# Fitting a helical minibinder to a DUF1232 protein

The starting design is a 64-residue minibinder that lays two helices against its target, a DUF1232 domain-containing protein from Methanobacteriaceae. Every structure and every verdict on binding here comes from computation, not measurement.

Target sequence: MAYVFKDFYELLKENLDSFEGEYDKFIDFGPDLFNLLTKLLNEEFLSSDDRMMVNSAIAYFVAPYDVIPEQIYGPYGYVDDIFISCYVLLNIGESYGFSLLEEIWDDQLPNLEETLNLCYNKSKKIVGKDKKEILRYGGLIE

Starting binder: NVLKEKIKNDLFSIYRMLVSRAEEYKKKVEGRGMTKEDEEKLKKMEERAKKLLDFIKKQFGLNQ

Folding the sequences together gives this model.
Amino acid sequence: MAYVFKDFYELLKENLDSFEGEYDKFIDFGPDLFNLLTKLLNEEFLSSDDRMMVNSAIAYFVAPYDVIPEQIYGPYGYVDDIFISCYVLLNIGESYGFSLLEEIWDDQLPNLEETLNLCYNKSKKIVGKDKKEILRYGGLIE
Amino acid sequence: NVLKEKIKNDLFSIYRMLVSRAEEYKKKVEGRGMTKEDEEKLKKMEERAKKLLDFIKKQFGLNQ
């Protein structure tokens, strides 16, 4: 449920809002993607397999969670989280239609499908040759 | 409630899967002689599983 993940969502936003340097702005969608994933857990239309994919993306997001002001990476530490989240959300949108996801997406944000494709393509380029390993480690492919 | 328990069980299932994959990887690389690169990859896998478990315990009040 969204309440269970509220503290983590707020921490994601605080980490990005407090960062003093420049970074590729697509990373700012990270908290919004996380929020969408957590809201999907309330949806009855998901099959058991697709619910497990959503949970896998959430788990990947929270598992590397580490509030480290001293870390070198800053916002770029979220790139593989964004990659795996977009992979899952694009698969769900393809399976069920994006309109179901758009009903729970914040309507003050840009179009969901366009945002997912933008974030997926940018994160995929940054993770590069590691993309299959990230998906395998997250339990999304064999 | 029922939804909260379902989410907890799903996250534990993912945790078990991460542990299982780390164990499978360990067996595979030990069989052929573990390199430094293999050790680093295994450590990363185990670290992420531990972080997920810690998160589950904190979120669902299981840290005792």

On the binder's first helix, Asp10 hydrogen-bonds to target Asn55, Ile14 rests on the target helix running from Met52 to Ala59, and Ile7 and Leu11 meet target Phe5. On the second, Leu52 touches target Ala59, Phe55 lies against target Phe5, Phe8 and Val62, and Lys41 forms a salt bridge with target Glu133.

## Along the target's central helix

Step 1 combines Lys6Glu with Leu18Tyr and is expected to enhance affinity. Binder Lys6 puts a positive charge beside target Arg51, whereas glutamate makes a salt bridge with it. Binder Leu18 only grazes target Tyr137, and tyrosine extends that light contact to target Ala59, Tyr60 and Ala63. Charge pairing is a plausible explanation, although neither mutation is tested alone. Both carry forward.

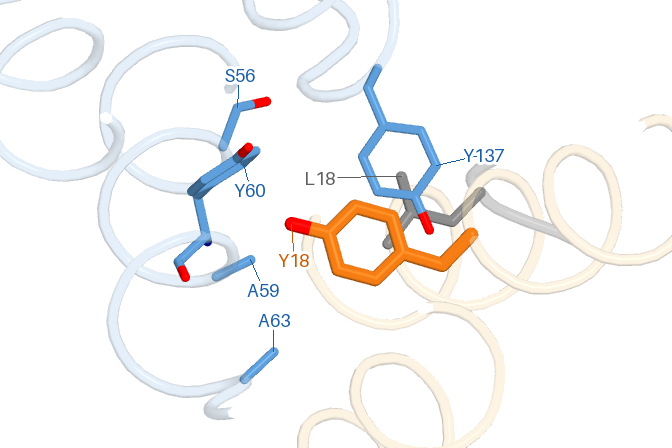
Leu18Tyr is shown with the old side chain in gray, the new one in orange, and target Ser56, Ala59, Tyr60, Ala63 and Tyr137 in blue. Here and below, any dashes link polar atoms that lie close in one sampled model; the text follows the consensus of the predictions, so the two can differ.

Step 2, Leu52Tyr with Phe55Leu, ranks far worse than the best design so far. Beforehand, binder Leu52 sits on target Ala59 and binder Phe55 covers target Val4, Phe5 and Val62. The variant cannot be placed reliably, so crowding by tyrosine and lost aromatic packing are only possibilities. Like every variant that falls behind, it is discarded.

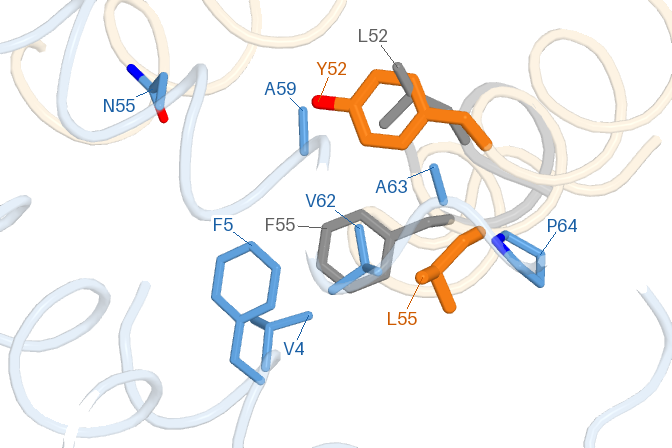
Leu52Tyr and Phe55Leu appear with target Val4, Phe5, Ala59 and Val62.

In step 3, Ile7Arg reduces predicted binding. Arginine keeps isoleucine's contact with target Leu41 and adds a hydrogen bond to target Asn42, so the contacts alone do not explain the loss. Holding a long, charged side chain against a hydrophobic patch may cost more than the bond returns.

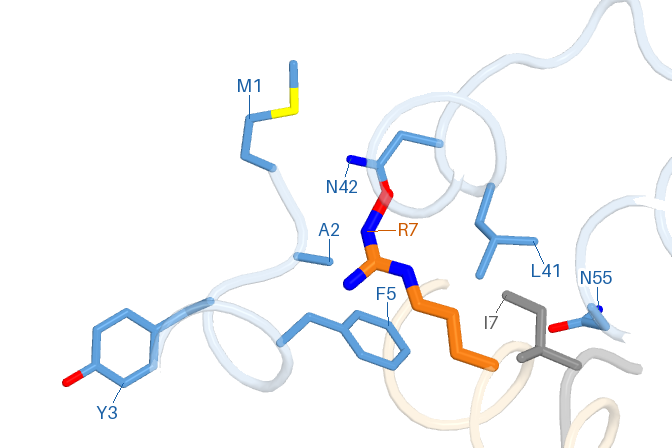
Ile7Arg is drawn near target Phe5, Leu41 and Asn42.

Ile14Leu, step 4, comes out behind in the prediction. Isoleucine nestles among target Met52, Asn55, Ser56 and Ala59, while the leucine variant has no dependable placement. Since the two are equal in size and similarly hydrophobic, the position of the branch probably matters.

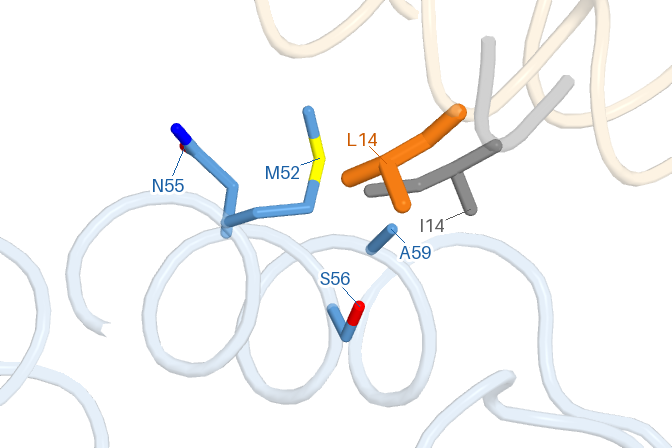
Ile14Leu faces target Met52, Asn55, Ser56 and Ala59.

Step 5 makes Leu11Asp, which is predicted to be severely damaging. Leucine leans on target Asn55, and with aspartate the binding arrangement becomes uncertain. A likely cause is the loss of nonpolar surface, compounded by the cost of pulling a carboxylate out of water.

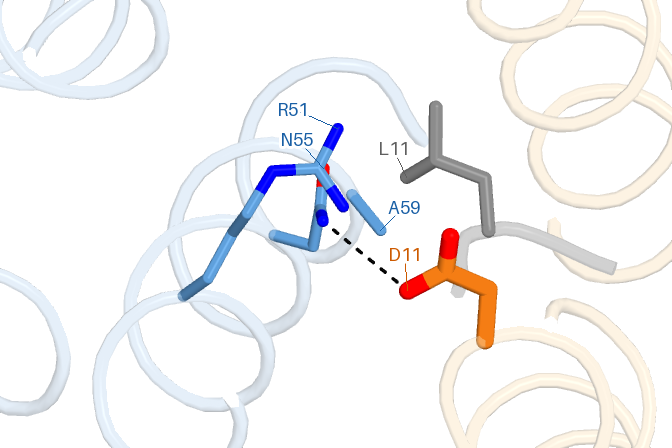
Leu11Asp is shown beside target Arg51, Asn55 and Ala59.

With Leu52Ile in step 6, the design ranks worse. The side chain's contact moves from target Ala59 to Ala63, and binder Arg48 loses a hydrogen bond to the backbone of that same Ala63. Branching closer to the main chain seems to shift the packing enough to disturb a neighbor.

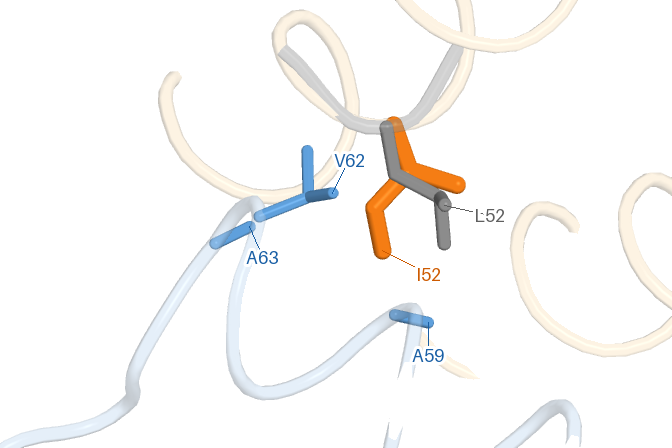
Leu52Ile appears with target Ala59, Val62 and Ala63.

Step 7 pairs Tyr18Phe with Glu47Asp and is expected to reduce affinity. Phenylalanine settles onto target Tyr137 in place of tyrosine's broader, lighter contacts, and binder Gln59 loses touch with target Phe5. Binder position 47 has no lasting target contact with either side chain. The missing hydroxyl could matter, but so could aspartate's weaker tendency to form a helix.

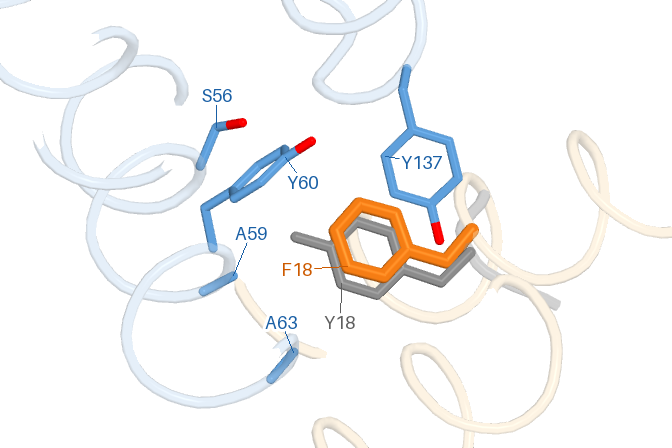
Tyr18Phe is drawn among target Ala59, Tyr60, Ala63 and Tyr137.

## The middle of the interface and the target's N-terminal patch

Asp10Ser and Gln59Thr make up step 8, and predicted binding is greatly reduced. Binder Asp10 had been touching target Met52 and hydrogen-bonding to target Asn55. Binder Gln59 had been bonded to the backbone of target Met1 while lying against target Val4 and Phe5. Shorter side chains may not reach these partners, but the model is too uncertain to show it.

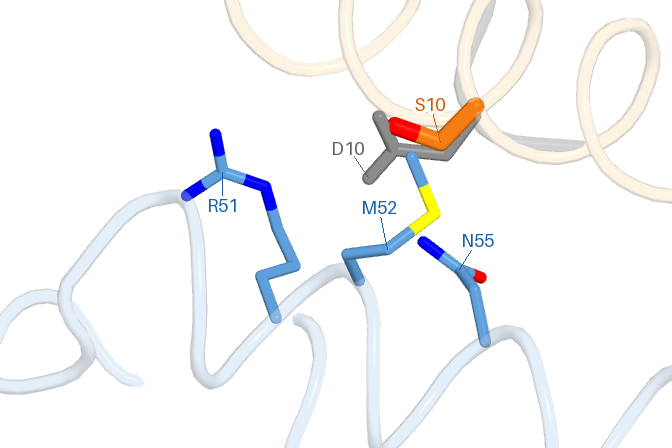
Asp10Ser is overlaid on the earlier design's pose, with target Arg51, Met52 and Asn55.

Step 9, Leu52Lys plus Lys58Tyr, comes out far behind in the prediction. No trustworthy docking emerges. Binder Lys58 had only brushed target Val4, so the likelier culprit is the charge introduced where leucine met the methyl group of target Ala59, though the pair cannot be separated.

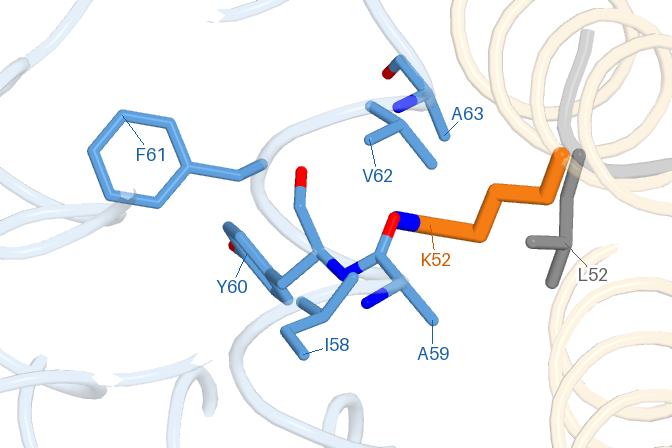
Leu52Lys is laid onto the earlier design's pose, beside target Ala59, Val62 and Ala63.

Tyr18Val and Leu52Trp, in step 10, are expected to reduce affinity sharply. The complex is again poorly defined. Valine may be too short for tyrosine's light contacts around target Tyr60 and Tyr137, and tryptophan may be too bulky for leucine's place on target Ala59.

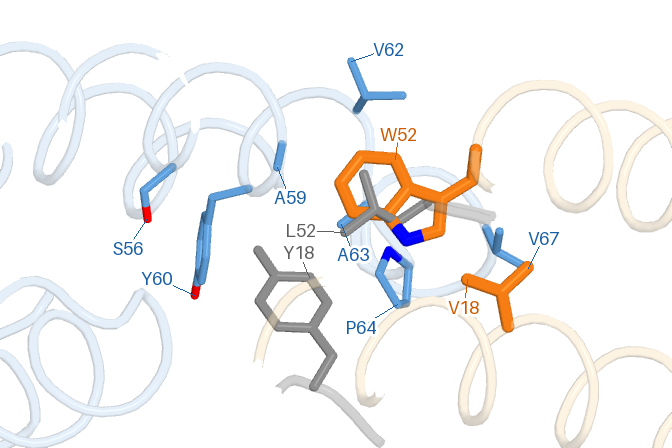
Leu52Trp and Tyr18Val are shown with target Ser56, Ala59, Tyr60 and Ala63.

Step 11 brings Asp10Val with Tyr18Leu and ranks much worse. Valine cannot reproduce aspartate's side-chain hydrogen bond to target Asn55, and leucine removes the ring near target Tyr60 and Ala63. Either loss could contribute, and there is no reliable structure to inspect.

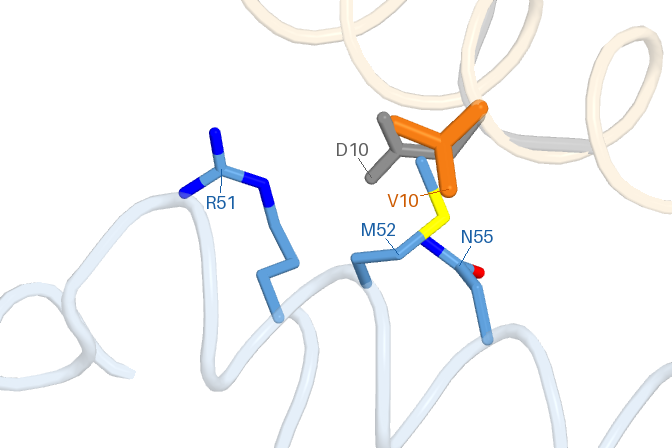
Asp10Val is superimposed on the earlier design's pose, near target Arg51, Met52 and Asn55.

In step 12, Ile7Tyr with Met45Phe is predicted to be highly damaging. The original side chains rest on target Leu41 and Tyr137, respectively. Rigid rings may fit those spaces poorly, although the variant's position on the target is unresolved.

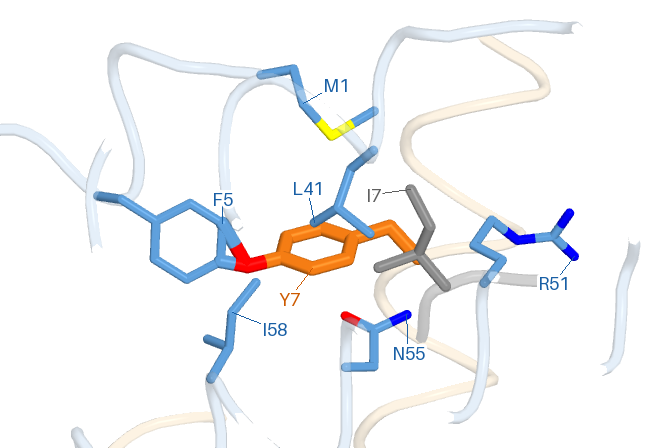
Ile7Tyr appears with target Met1, Phe5, Leu41 and Asn55.

Step 13 combines Ile7Thr and Lys51Thr, and predicted binding is improved. Binder Thr7 only skims target Leu41 and Asn55, where isoleucine pressed on Leu41. Binder Thr51 keeps lysine's contact with target Ala63. These contacts offer no clear reason for the gain, though smaller side chains might let the helices seat more comfortably. Both mutations join the best design so far.

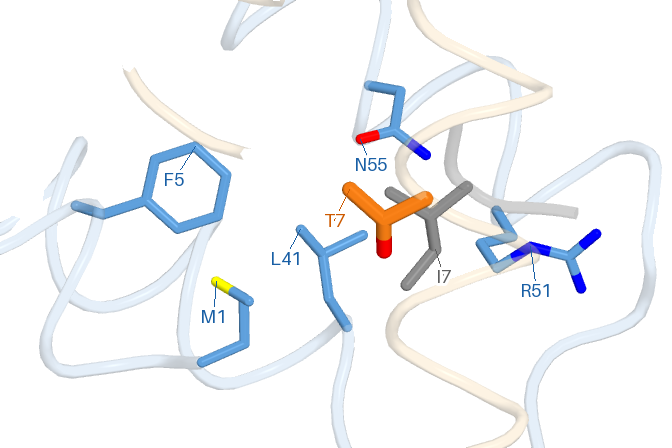
Ile7Thr is drawn beside target Phe5, Leu41 and Asn55.

Lys4Tyr with Leu11Thr, step 14, ranks far worse. Tyrosine touches target Met1 just as lysine does, but threonine hardly reaches target Asn55, and a new contact between binder Arg21 and target Tyr137 does not compensate. Together with Leu11Asp, this suggests that binder position 11 needs leucine's nonpolar bulk.

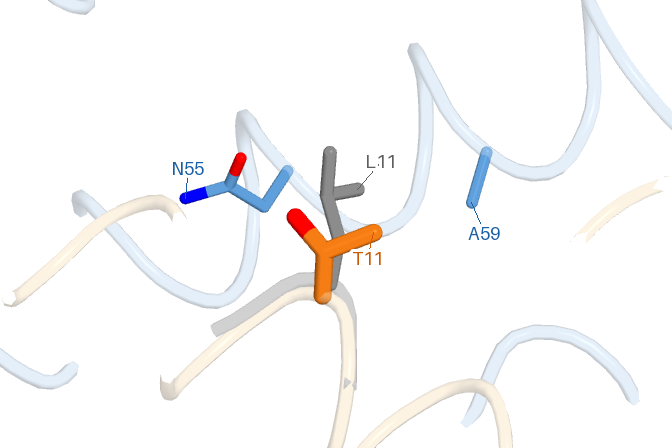
Leu11Thr is shown with target Asn55 and Ala59.

## The rim around target Tyr137 and Tyr65

Step 15 is Met17Tyr alone, and it is predicted to be advantageous. Tyrosine preserves methionine's packing against target Gly139 and adds a hydrogen bond to the backbone of target Arg136. Carbonyls at the end of a helix often lack partners, which may explain why a hydroxyl-bearing ring suits this spot. The mutation is kept.

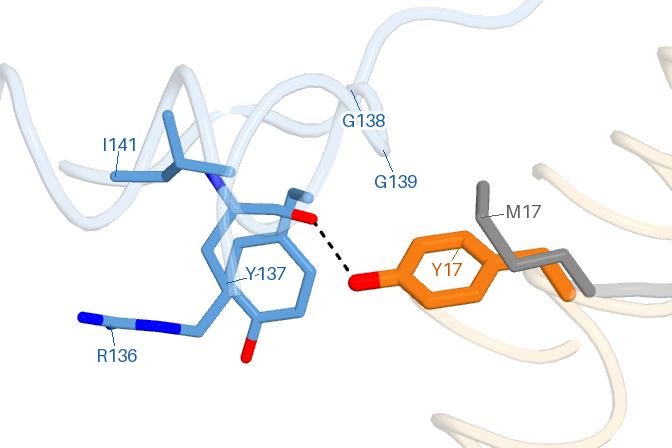
Met17Tyr appears beside target Arg136, Tyr137 and Gly139.

With Tyr17Arg and Tyr18Leu in step 16, predicted binding is reduced. Arginine bonds to the backbones of target Tyr137 and Gly138 but gives up tyrosine's contacts with target Arg136 and Gly139. Leucine rests on target Tyr137, while binder Arg48 leaves that residue and bonds to the backbone of target Pro64. Binder Met45 also loses target Tyr65. The new interactions apparently do not repay the lost ones.

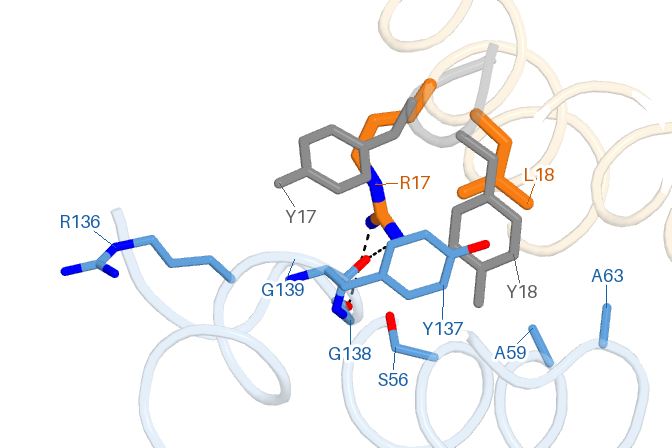
Tyr17Arg and Tyr18Leu are drawn with target Ala63, Arg136, Tyr137, Gly138 and Gly139.

Step 17, Lys4Ile with Lys44Arg, comes out ahead in the prediction. Binder Lys4 has no persistent partner at this stage, whereas isoleucine lies against target Met1 and Tyr3. At binder position 44, a glancing contact with target Tyr65 becomes packing plus a hydrogen bond, which suits arginine's flat guanidinium group. Either mutation could supply the gain, and both carry forward.

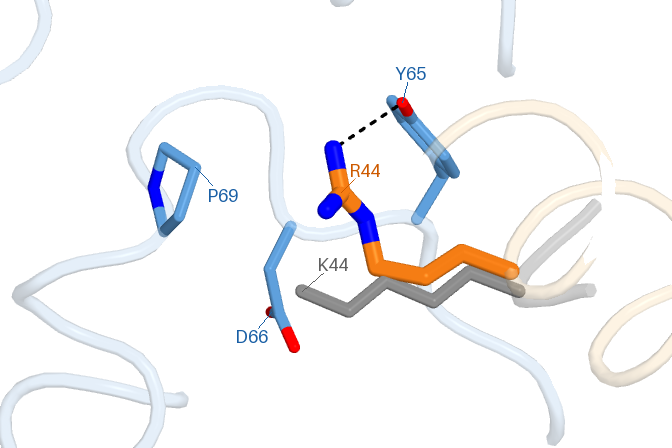
Lys44Arg is shown near target Tyr65, Asp66 and Pro69.

Lys41Tyr and Gln59Asn, step 18, are expected to reduce affinity substantially. Binder Lys41 pairs with target Glu133, hydrogen-bonds to target Tyr137 and lies along target Tyr65, and tyrosine maintains none of this. Asparagine, shorter than glutamine, loses the bond to the backbone of target Val4. Binder Met45 and Arg48 also release target Tyr65, and binder Thr7 leaves target Phe5, although binder Tyr18 gains packing on target Tyr137. Losing polar anchors at both ends plausibly loosens the second helix's hold.

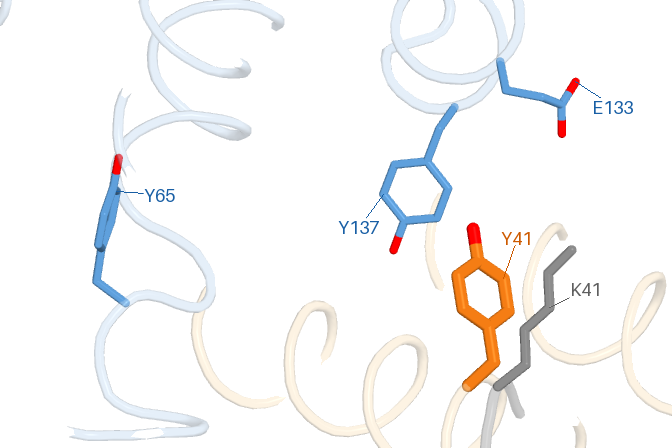
Lys41Tyr appears with target Tyr65, Glu133 and Tyr137.

## The whole interface

The best design overall is the one from step 17, which ranks far better than the start and has a confidently predicted interface. It carries Lys4Ile, Lys6Glu, Ile7Thr, Met17Tyr, Leu18Tyr, Lys44Arg and Lys51Thr.

Final binder: NVLIEETKNDLFSIYRYYVSRAEEYKKKVEGRGMTKEDEEKLKRMEERAKTLLDFIKKQFGLNQ

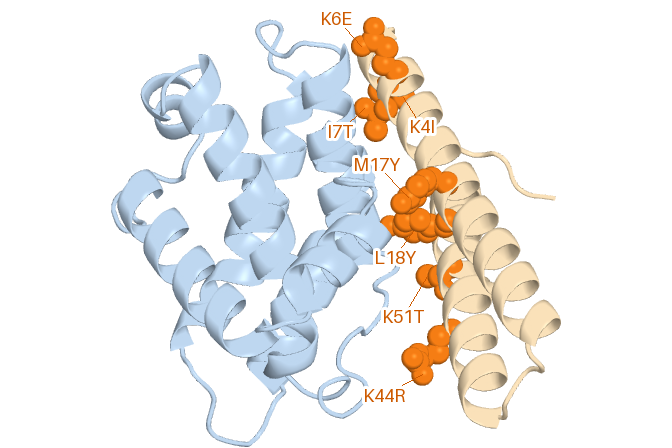
The final complex shows the target in pale blue and the binder in pale orange, with side chains that differ from the start as orange spheres.

The predictions favor a closely fitted aliphatic center, with binder Leu11, Ile14 and Leu52 against the target helix around Asn55 and Ala59. Single mutations support each of these, and even swapping leucine and isoleucine at 14 or 52 is unfavorable. Toward the target's N-terminus, the preferred design has hydrophobic Ile4, aromatic Phe55 and a small Thr7.

Around that center, the predictions favor polar groups with the charge and reach to meet a specific partner. Binder Tyr17, bonded to the backbone of target Arg136, has the most direct support. Evidence from paired mutations points to binder Glu6 for target Arg51, Asp10 for target Asn55, Lys41 for target Glu133, Arg44 for target Tyr65 and Gln59 for the target's N-terminal backbone, along with tyrosine at binder position 18.

On the binder, the predictions argue against charge at 11, long or bulky side chains at 7, and probably charge or large rings at 52. They also discourage shortening the polar anchors or trading established packing for an extra hydrogen bond.